# Nanobody substitutions against an Fe-S metabolism associated protein

A tryptophan, the bulkiest of amino acids, sits on a helix at the site studied here, in a patch rich in leucines and arginines. The target is an Fe-S metabolism associated domain-containing protein, and the binder is a nanobody. All structures and outcomes here come from a model: they are plausible predictions, untested by experiment.

Target sequence: MNPVLPEQAQEALDAFGHTASWEQRARLLLQWGERLAPLAEHERQEEHRVHGCESLVWLLGEQRDGHWRFRADSDARLIRGLLAVLLARVDGIETRELARLDLNDWFTCLGLSRQLSPSRSNGLNAVLQRMRELAGQTAG

Starting nanobody: EVKLVESGGGLVQPGGSLRLSCAASGSISSFFILGWYRQTPGKQRDLVADILSDGRTRYGDSVKGRFTISRDNTKNTVYLQMNSLKPEDTAVYYCYGDGFDLGEYWGQGTQVTVSS

Numbering runs sequentially along each chain, without an antibody scheme. Each step makes one substitution in the best design so far and is compared with that design.

## Step 1: D to N at position 101

The nanobody's D101, in CDR3, forms a backbone-to-backbone hydrogen bond with target S117. Replacing it with asparagine leaves predicted affinity about level, so the aspartate stays.

N101 only grazes target W22 and Q115, and neighbouring L102 loses contacts with target Q115 and R120. These losses do not explain the even result.

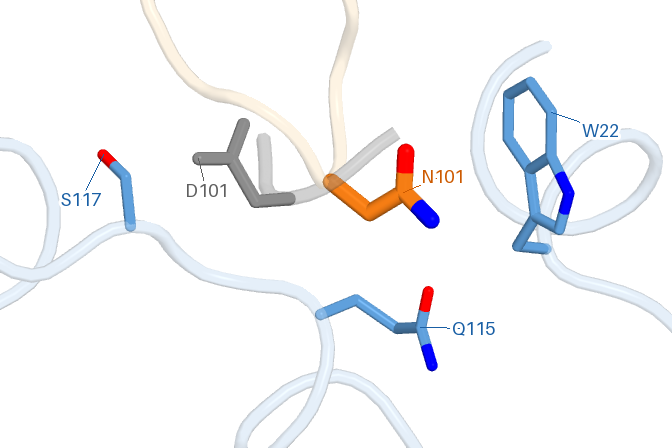
D to N at position 101, with the old side chain in gray, the new one in orange, and target W22, Q115 and S117 in blue. In every panel, a dashed line is a polar contact in that particular model; the text follows the consensus of the predictions, so the two can differ.

## Step 2: F to H at position 100

F100, also in CDR3, rests against target W22. With histidine in its place, the design ranks lower.

The model cannot place this variant with confidence, so its contacts are unknown. A smaller, more polar ring may be a poor replacement for a hydrophobic one.

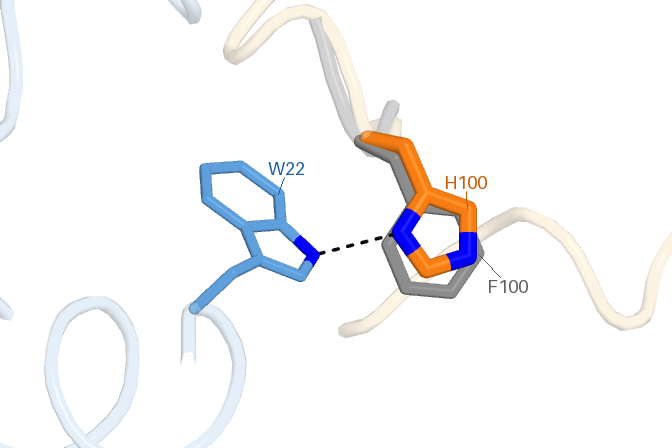
F to H at position 100, beside target W22.

## Step 3: D to L at position 98

In CDR3, D98 touches target L78 and forms a salt bridge with target R120. The leucine variant is a poorer predicted binder.

Again no reliable pose emerges. Leucine cannot pair with a positive charge, so losing the salt bridge is a likely cause.

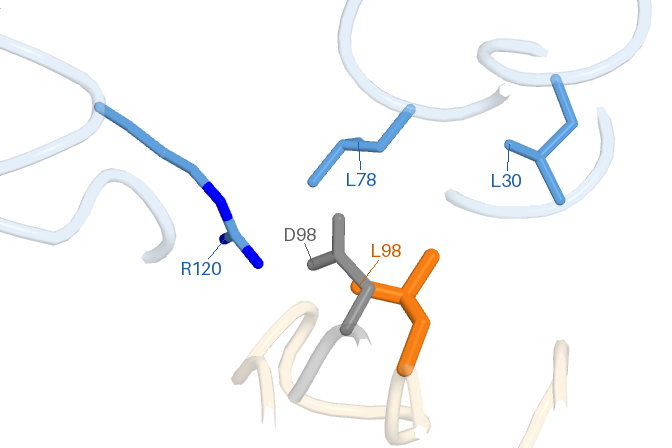
D to L at position 98, with target L30, L78 and R120.

## Step 4: L to I at position 52

L52, in CDR2, lies against target L30. Predicted affinity rises with isoleucine, and the substitution is kept.

I52 retains L30 and also reaches target R77, although the nanobody's L102 loses target Q115. The two isomers differ only in where they branch, so shape probably accounts for the gain.

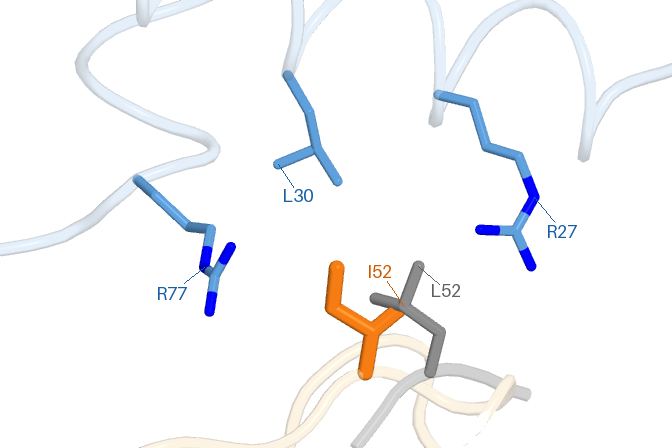
L to I at position 52, among target R27, L30 and R77.

## Step 5: G to S at position 103

G103, in CDR3, makes only glancing contact with target R120. The serine variant is predicted to bind more tightly and becomes the best design so far.

S103 hardly touches R120 either, so its own contacts offer no explanation. Elsewhere, F100 trades target W22 for E23, L102 regains target Q115, and D54 stops packing against target R27. Serine is less flexible than glycine and may steady the loop.

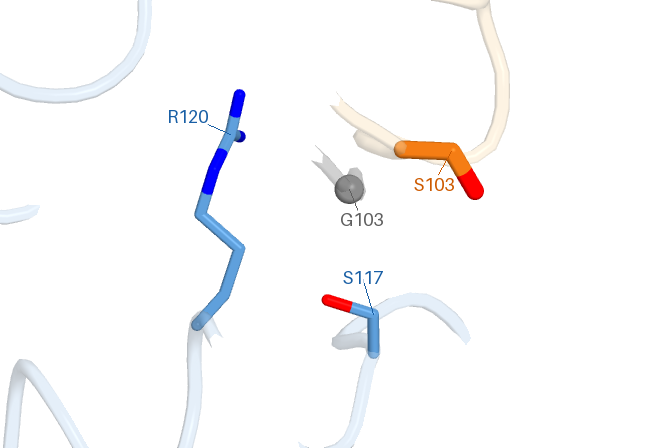
G to S at position 103, near target S117 and R120.

## Step 6: I to V at position 33

I33, in CDR1, contacts target R77 and L78. Shortening it to valine lowers predicted affinity, so isoleucine remains.

V33 keeps R77 but falls short of L78. With one carbon fewer, it probably fills this space less well.

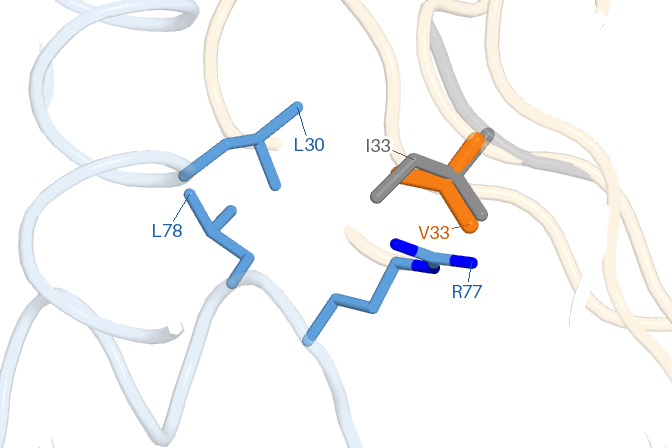
I to V at position 33, with target L30, R77 and L78.

## Step 7: F to L at position 32

The ring of F32, in CDR1, touches target A26, R27, L30 and L78. With leucine here the design ranks higher, and the substitution is carried forward.

L32 contacts only A26 and L30. Meanwhile, the nanobody's I33 shifts from target L78 to L30, and its S53 gains a hydrogen bond to target R27. A smaller side chain may let its neighbours settle better against the helix.

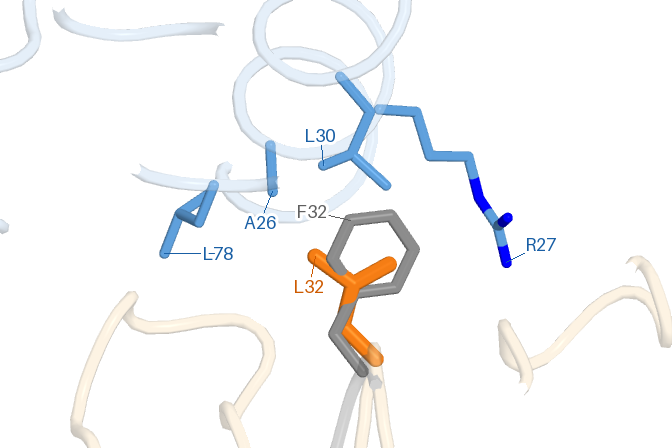
F to L at position 32, against target A26, R27, L30 and L78.

## Step 8: F to N at position 100

F100 now lies against target E23 and R27. On substitution with asparagine, predicted affinity falls sharply.

N100 loses both contacts and makes a backbone hydrogen bond to target W22, whose packing partner switches from D101 to L102. A small polar group apparently cannot replace a broad ring lying along the carbon stems of two charged residues.

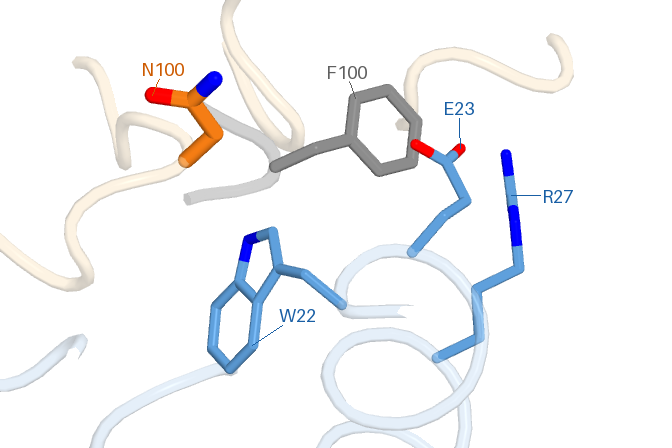
F to N at position 100, with target W22, E23 and R27.

## Step 9: E to K at position 104

E104, in CDR3, forms a salt bridge with target R120 but also sits near the like charge of target E54. Reversing its charge with lysine gives a poorer predicted binder.

K104 mirrors the arrangement, pairing with E54 while facing the positive R120. The nanobody's Y37 and L102 also lose packing on target D75 and A26, respectively. R120 appears to be the more valuable partner.

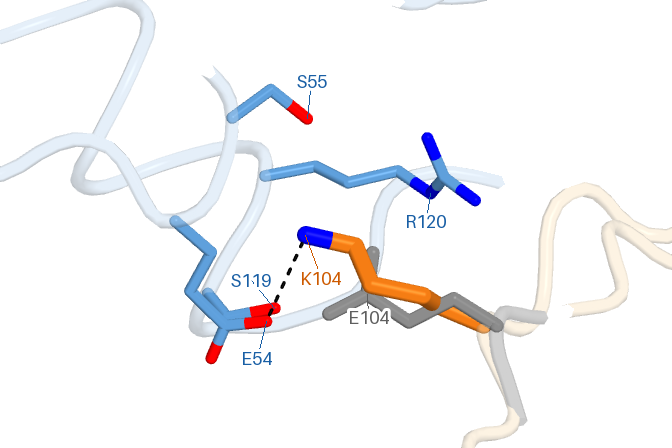
E to K at position 104, among target E54, S55, S119 and R120.

## Step 10: D to Y at position 50

D50, in CDR2, rests against target R77 and forms a salt bridge with it. The tyrosine variant ranks far lower.

Y50 still touches R77 and hydrogen-bonds to target E34, but the charge pair is gone. The nanobody's I52 loses R77, and its R58 takes over from R56 as E34's salt-bridge partner. Lost charge and added bulk probably both contribute.

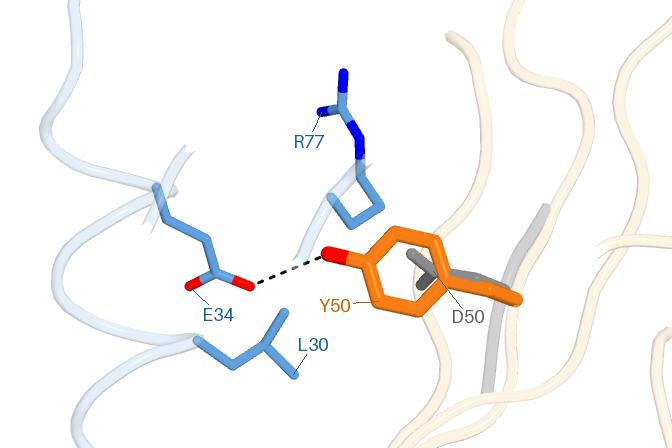
D to Y at position 50, with the old binder laid onto the new pose, near target L30, E34 and R77.

## Step 11: F to R at position 100

Arginine replaces the F100 ring that covers target E23 and R27. This design is predicted to bind much more weakly.

R100 makes a backbone hydrogen bond to target W22 but no salt bridge with E23, and the bond from the nanobody's S53 to R27 disappears. As with asparagine, losing hydrophobic packing is the likely cost.

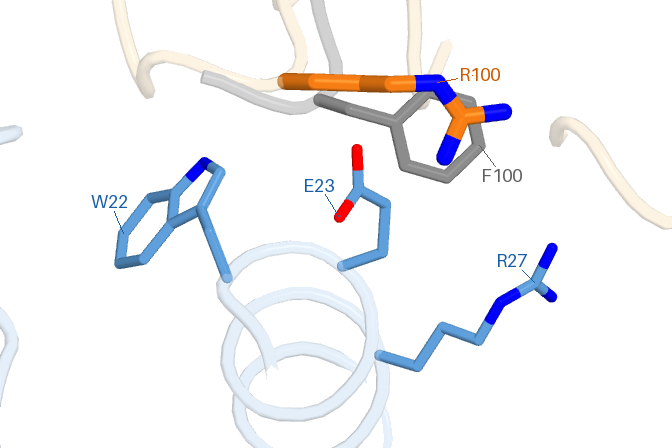
F to R at position 100, with target W22, E23 and R27.

## Step 12: L to Y at position 32

L32 sits against target A26 and L30. With tyrosine, predicted affinity is far lower.

Y32 touches the same pair, but its neighbours give way: I33 loses target L30, and both S53 and F100 lose target R27. Since phenylalanine also ranks below leucine, an aromatic ring probably crowds this spot.

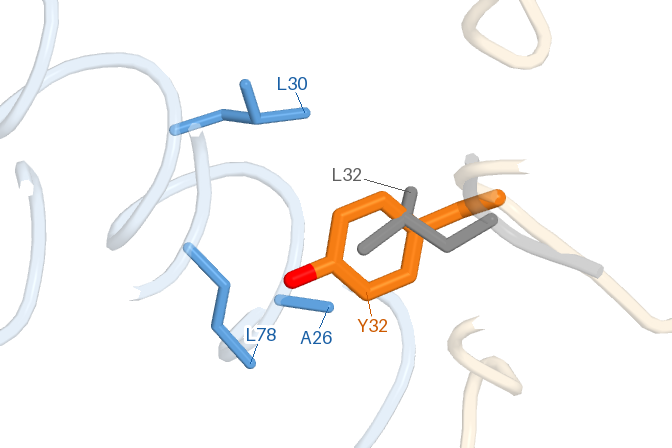
L to Y at position 32, against target A26, L30 and L78.

## Step 13: R to Y at position 56

R56, in CDR2, forms a salt bridge with target E34. Exchanging it for tyrosine produces a much poorer predicted binder.

Y56 merely brushes target R77, and CDR3 contacts rearrange, with F100 leaving target R27. The lost charge pair is the simplest explanation, though the wider shift may matter too.

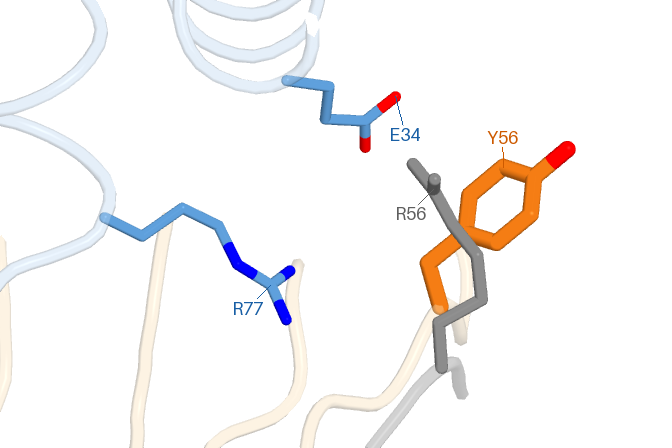
R to Y at position 56, near target E34 and R77.

## Step 14: E to N at position 104

Asparagine removes the charge of E104, which attracts target R120 and repels target E54. The design ranks lower.

N104 hydrogen-bonds to E54 and still touches R120, without a salt bridge. In the framework, Y37 loses packing on target D75, and R45 loses its bond to E54's backbone. Together with the lysine result, this suggests that pairing with R120 outweighs the nearby repulsion.

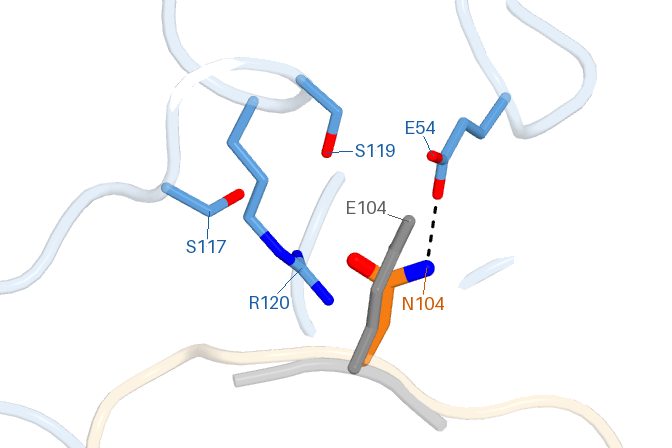
E to N at position 104, among target E54, S117, S119 and R120.

## Step 15: F to V at position 100

Valine offers a compact hydrophobic alternative to F100, which spans target E23 and R27. Predicted affinity falls, and phenylalanine stays.

V100 reaches only E23. Alongside histidine, asparagine and arginine, this suggests that the position needs both size and hydrophobic character.

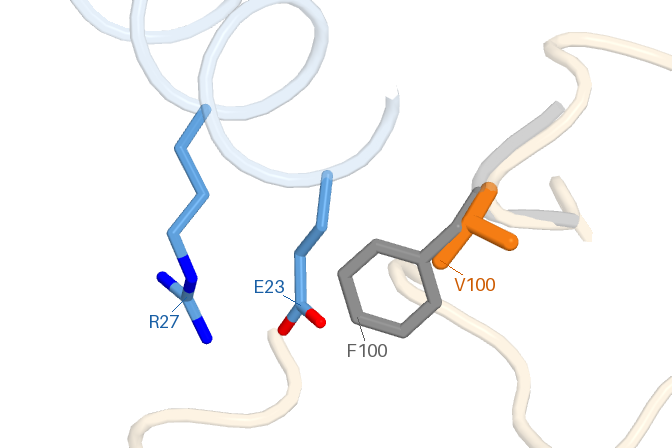
F to V at position 100, beside target E23 and R27.

## What this target wants

The best design overall carries three substitutions: L to I at position 52, G to S at position 103, and F to L at position 32. It ranks far higher than the starting nanobody, and its interface is modelled with moderate confidence.

Final nanobody: EVKLVESGGGLVQPGGSLRLSCAASGSISSFLILGWYRQTPGKQRDLVADIISDGRTRYGDSVKGRFTISRDNTKNTVYLQMNSLKPEDTAVYYCYGDGFDLSEYWGQGTQVTVSS

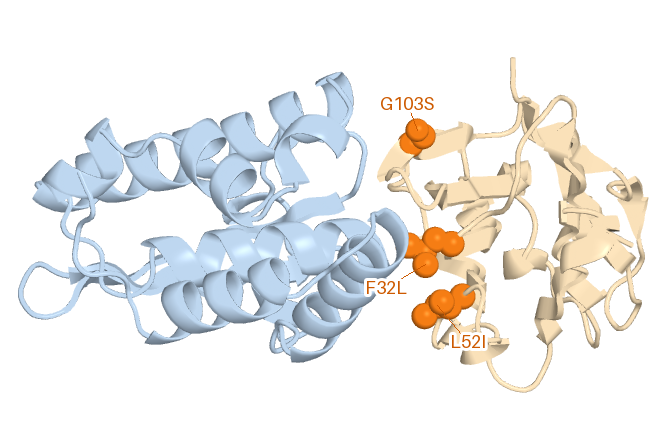
The final complex, with the target in pale blue, the nanobody in pale orange and the substituted side chains as orange spheres.

The predictions favor well-fitted aliphatic side chains around target L30: leucine at nanobody position 32 and isoleucine at 33 and 52. Position 100 does best with phenylalanine, which covers target E23 and R27. Serine is preferred to glycine at 103, perhaps for loop shape.

They also favor keeping the charge pairs: nanobody D50 with target R77, R56 with target E34, and D98 and E104 with target R120. The substitutions to avoid are those that break these pairs, put a ring at 32, shorten 33, or make 100 smaller or more polar.